This site on Brugia farnesyl pyrophosphate synthase asks a nanobody to cover largely nonpolar helices while accommodating the charged side chains among them. All structures and binding effects here are computed, not measured.

Target: MCRKQIVDAIEGIKRIAMQKFVTSLQERETKCIRDRIDKLFDHSVCGGKYKRSILLVEAYKALGGRQDEERMKMVTNIAACLELLQSFFLIEDDVMDEGVNRRGKPCWHRLEGIGINGINDGLLLDCMVSYILRSNRVSADVRDAFDEARRVTILGQILDGDTKSVEDCTWQRHRSITQHKTSHYTYFTPLQIAALLTAQPLIIEPVKRIAYLLGYLFQSKL

Starting nanobody: QVQLVESGGGLVQAGASLRLSCAASGSLFSSIIYMMGWYRQAPGKQRELVAAIFNPLGETNYADSVKGRFTISRDRAKNMVYLQMNSLKPEDTAVYYCNFISLSPFIVGGSWGQGTQVTVSS

Numbering is sequential along each chain, not by an antibody scheme. Mutated residues are the binder's, and the residues they touch are the target's. Each step is made on, and compared with, the best design so far.

Step 1 combines Glu59Pro in CDR2 with Ser104Asp and Gly110Ala in CDR3. Glu59 touches Pro206 and salt-bridges Arg209, Ser104 has no steady partner, and Gly110 grazes Ala62. The set is computed to be favorable and is kept. Pro59 retains only Pro206, Asp104 brushes Phe218, and Ala110 rests on Ala62, its methyl perhaps helping to offset the lost bridge.

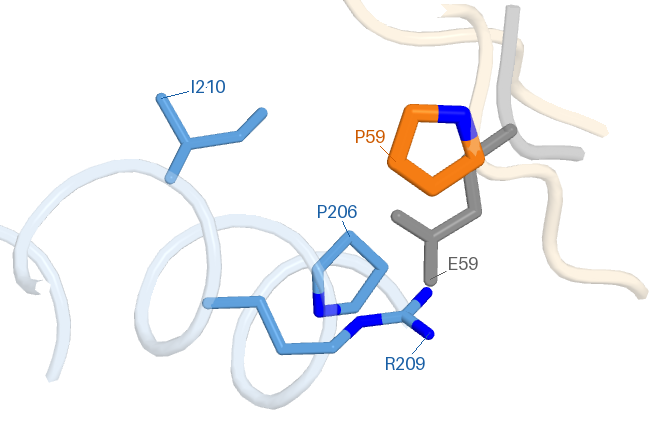
Glu59Pro, old side chain gray and new orange, with target Pro206, Arg209 and Ile210 in blue. Each close-up shows one of several predicted models, with close polar atoms joined by dashes; the text follows the consensus of the predictions, so the two can differ.

Step 2 makes Ile32Leu and Ile33Phe in CDR1 and Phe54Leu in CDR2. Both isoleucines touch Phe218, Ile33 also meets Ile210, and Phe54 covers Ile203 and Pro206. The variant underperforms badly in silico. Leu32 disengages, Phe33 spreads over Ile210, Leu213, Leu214 and Leu217, and Leu54 trades Ile203 for Ile210. Binder contacts with target Leu202 vanish, suggesting a shifted fit.

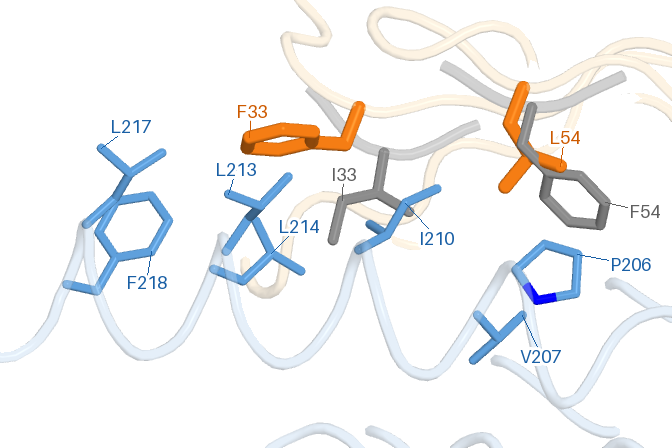
Ile33Phe and Phe54Leu near target Pro206, Ile210 and Leu214.

Step 3 pairs Ile32Gly with Leu103Tyr in CDR3, whose old residues touch Phe218 and Leu191 respectively. This is predicted to be very harmful. No reliable pose emerges, so contacts cannot explain why.

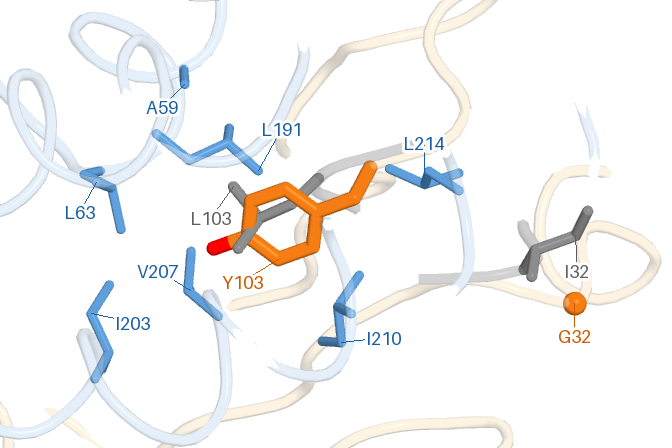
Leu103Tyr and Ile32Gly near target Leu191 and Leu214.

Step 4 tries Pro105Leu and Ala110Gly in CDR3, where Pro105 lies against Leu55, Tyr187 and Phe218, and Ala110 against Ala62. The pair is computed to be unfavorable. Leu105 swaps Phe218 for Lys51, and Gly110 hardly reaches Ala62; either loss of packing could matter.

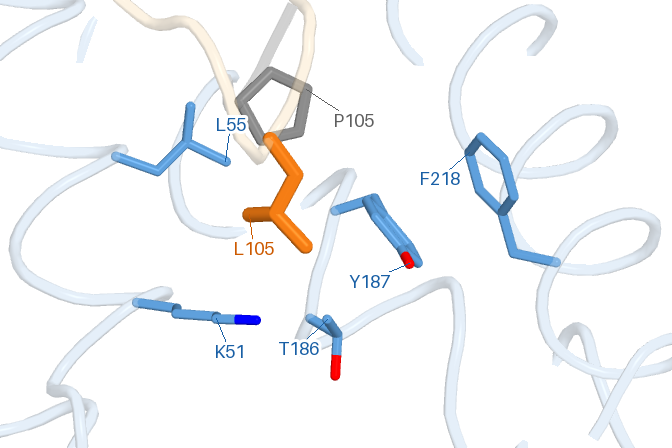
Pro105Leu among target Lys51, Leu55, Tyr187 and Phe218.

Step 5 introduces Ile33Val and Pro105Glu. Ile33 touches Ile210 and Phe218, while Pro105 sits as before. The result outperforms in silico and carries forward. Val33 only skims Ile210 and Leu214, and Glu105 keeps Phe218. Binder Leu103 gains Leu214 and binder Phe106 gains Lys51, so the loops may settle better.

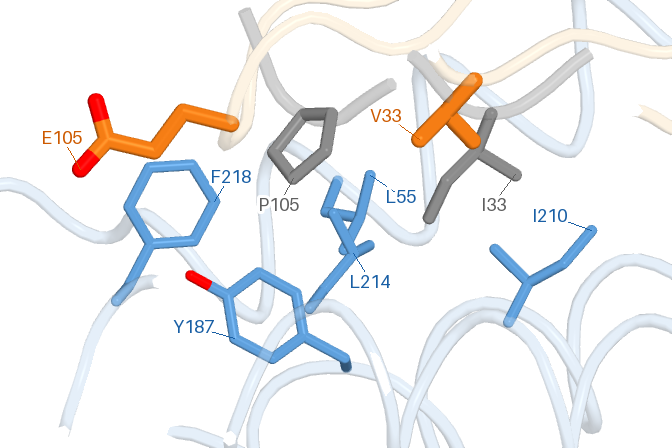
Pro105Glu and Ile33Val near target Ile210, Leu214 and Phe218.

Step 6 makes Phe54Tyr, Pro59Leu and, in CDR3, Ile101Val. Phe54 covers Ile203, Pro206 and Ile210, Pro59 grazes Arg209, and Ile101 touches Ala62 and Leu63. Together they are predicted to be strongly deleterious. Tyr54 keeps the same partners, Leu59 meets Pro206 and Arg209, and Val101 loses Leu63. That loss, or a hydroxyl among nonpolar groups, may be responsible.

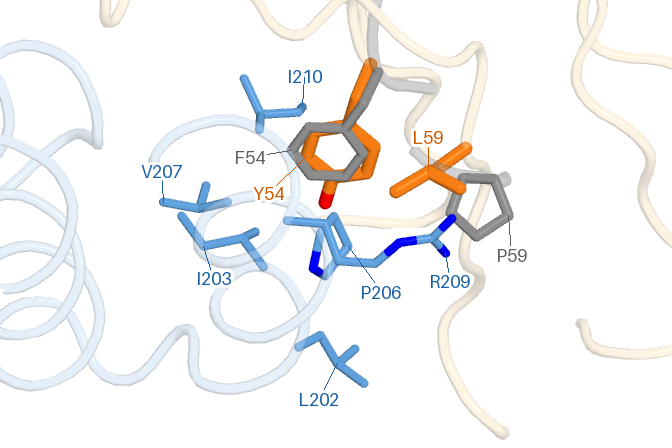
Phe54Tyr and Pro59Leu near target Ile203, Pro206 and Arg209.

Step 7 brings Phe54Trp, Leu103Glu and Glu105Ala. Phe54 occupies that same patch, Leu103 touches Leu214, and Glu105 touches Phe218. The combination is computed to be highly unfavorable. With no dependable pose, an oversized ring or a buried charge is only a guess.

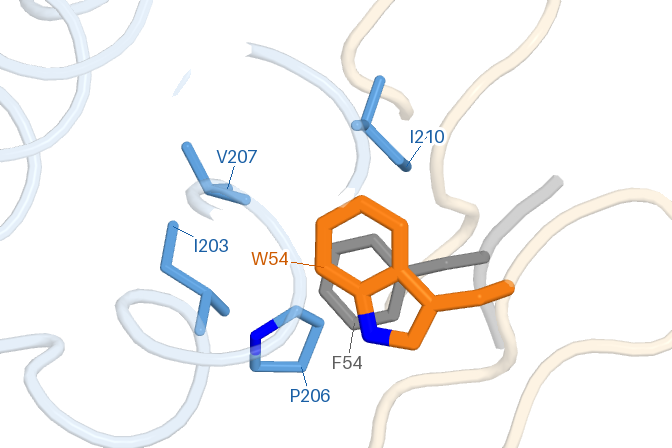
Phe54Trp beside target Ile203, Pro206 and Ile210.

Step 8 changes CDR3 with Leu103Ile and Phe106Asn. Leu103 meets Leu214, and Phe106 nestles among Lys51, Leu55, Thr186 and Tyr187. In silico, the variant underperforms by a wide margin. Ile103 adds Leu191, but Asn106 merely brushes Lys51 and Leu55, making lost aromatic packing the likelier cause.

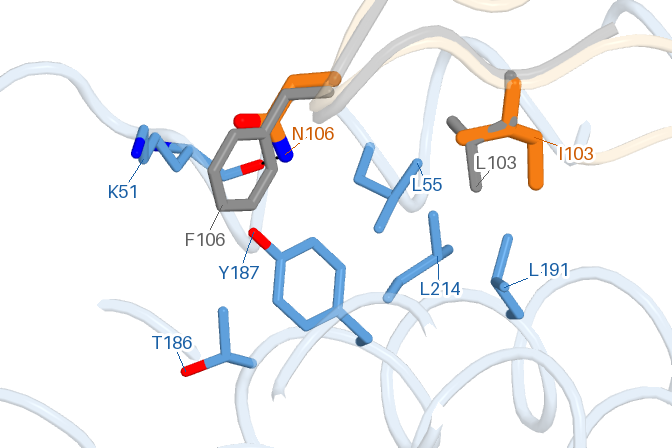
Phe106Asn and Leu103Ile near target Leu55, Tyr187 and Leu191.

Step 9 joins Pro59Glu to Val108Ile in CDR3. Pro59 scarcely reaches Arg209, and Val108 touches Glu58. The pair is predicted to be beneficial and is retained. Glu59 recovers Pro206 and the Arg209 salt bridge, while the longer Ile108 spans Leu55, Glu58 and Ala59. Either or both could contribute.

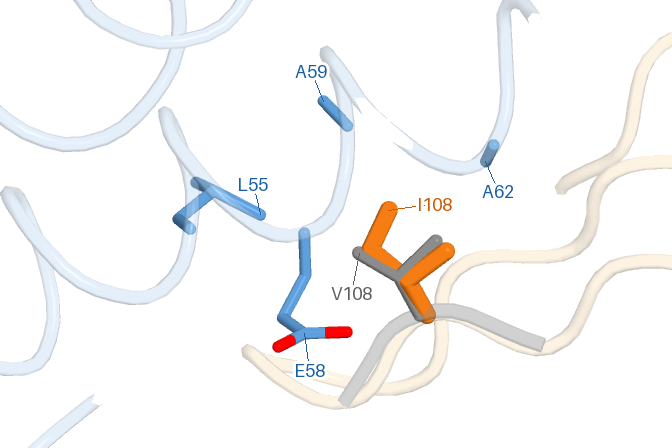
Val108Ile beside target Leu55, Glu58 and Ala59.

Step 10 tests Asn61Leu in CDR2 with Ile101Tyr and Ala110Met. Asn61 hydrogen-bonds to the Leu202 backbone, Ile101 touches Ala62 and Leu63, and Ala110 touches Ala62. These mutations are predicted to be severely harmful. No trustworthy pose results, but leucine's side chain cannot make that bond, and larger residues may crowd target Ala62.

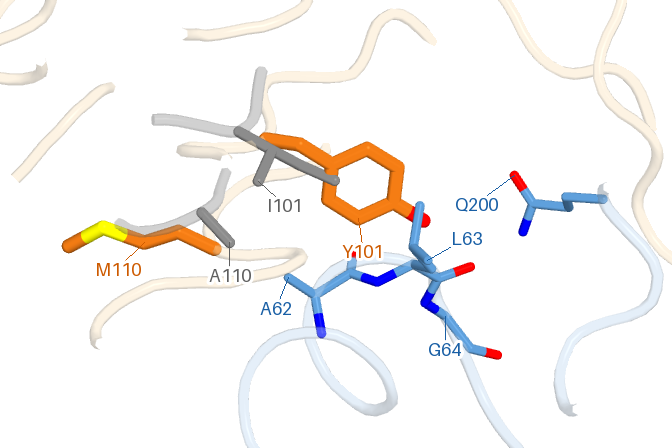
Ile101Tyr and Ala110Met, laid onto the earlier design's pose, near target Ala62 and Leu63.

Step 11 makes Glu59Asp, Ile101Leu and Phe106Asp. Glu59 engages Pro206 and Arg209, Ile101 meets Ala62 and Leu63, and Phe106 fills its niche by Tyr187. The design greatly underperforms in silico. Asp59 keeps only the bridge, Leu101 keeps both partners, and Asp106 has no lasting contact, again suggesting that the ring matters.

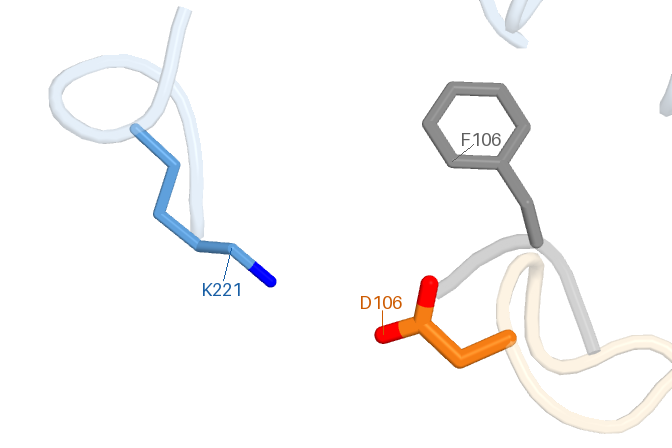
Phe106Asp with target Lys221, the old binder laid onto the new pose.

Step 12 puts Asn99Pro, Leu103Ile and Glu105Asp into CDR3. Asn99 grazes Ala62, Leu103 touches Leu214, and Glu105 touches Phe218. The set is predicted to be neutral and is not adopted. Pro99 has no steady partner, Ile103 adds Leu191, and Asp105 adds a hydrogen bond to Tyr187. Binder Val33 loses Leu214, so gains and losses may cancel.

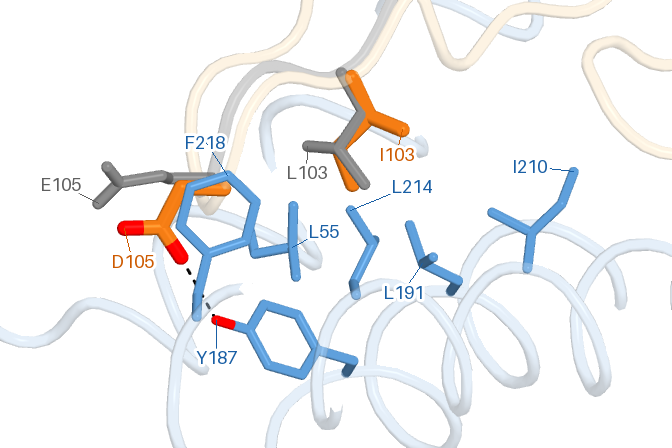
Leu103Ile and Glu105Asp near target Tyr187, Leu191 and Phe218.

Step 13 pairs Val33Leu with Phe54Gln. Val33 touches Ile210 and Leu214, and Phe54 covers Ile203, Pro206 and Ile210. This is computed to be very unfavorable. Leu33 adds Leu213, but Gln54 holds only Ile210; a polar amide probably suits this patch poorly.

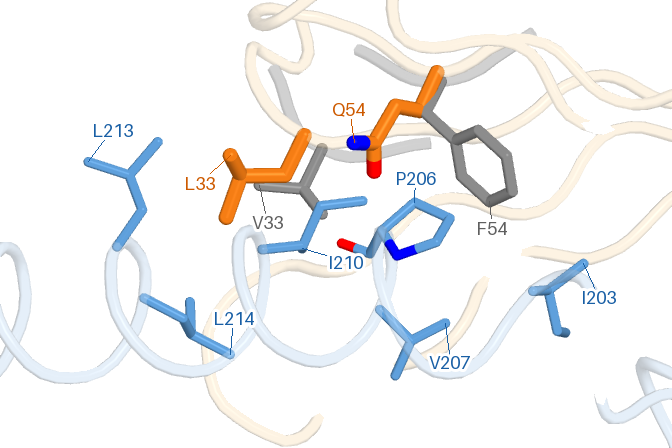
Phe54Gln and Val33Leu near target Ile203, Ile210 and Leu213.

Step 14 combines Phe54Tyr, on that patch, with Glu105Ile, where glutamate touches Phe218. The pair is predicted to be highly deleterious. Tyr54 retains its partners, while Ile105 moves to Lys51, Leu55 and Tyr187, and binder Phe106 loses Lys51 and Leu55. Isoleucine may displace that ring, though the hydroxyl is also suspect.

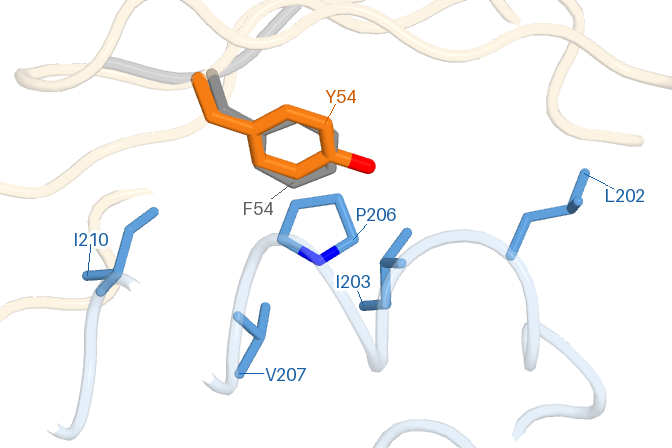
Phe54Tyr beside target Ile203, Pro206 and Ile210.

Step 15 tries Phe54Val, Asn55Gln and Phe106Tyr. Both phenylalanines occupy their usual patches, and Asn55 in CDR2 grazes Ile210. The variant underperforms heavily in silico. No credible pose is available to show why.

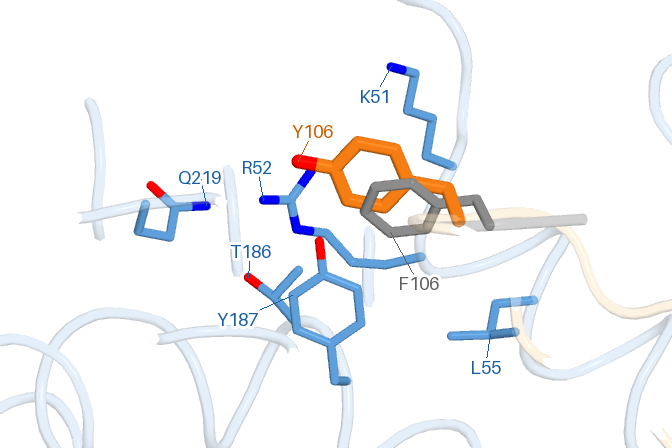
Phe106Tyr among target Lys51, Leu55, Thr186 and Tyr187.

The overall best design comes from step 9 and far outperforms the start in silico. It carries Ile33Val, Ser104Asp, Pro105Glu, Val108Ile and Gly110Ala.

Final nanobody: QVQLVESGGGLVQAGASLRLSCAASGSLFSSIVYMMGWYRQAPGKQRELVAAIFNPLGETNYADSVKGRFTISRDRAKNMVYLQMNSLKPEDTAVYYCNFISLDEFIIGASWGQGTQVTVSS

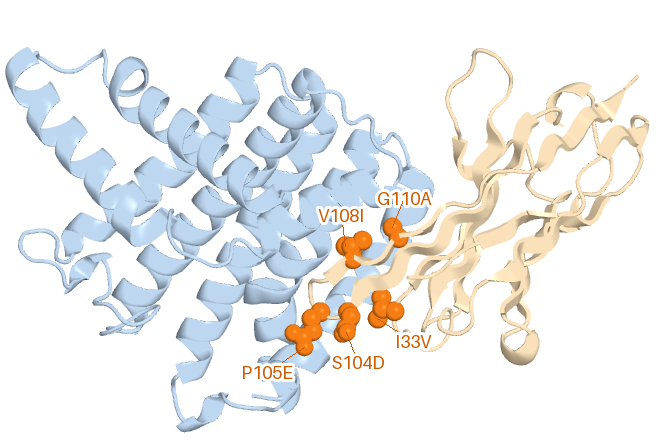
The final complex, target pale blue and binder pale orange, with side chains that differ from the start as orange spheres.

The predictions favor phenylalanine at binder position 54, over target Ile203, Pro206 and Ile210, and at 106, among target Lys51, Leu55, Thr186 and Tyr187. Around these they favor closely fitted aliphatic binder residues: Val33 and Leu103 on Leu214, Ile101 and Ala110 on Ala62, and Ile108 reaching Leu55. Polar support comes from binder Glu59 pairing with Arg209, and from binder Tyr39, Asn61 and Trp112 hydrogen-bonding to Gln200 and the Leu202 and Ala62 backbones. An acidic residue appears to suit binder position 105.

The predictions disfavor replacing either phenylalanine, putting large side chains at 33 or against target Ala62, and placing polar groups at 103. Because every step changes several residues, each preference remains an inference.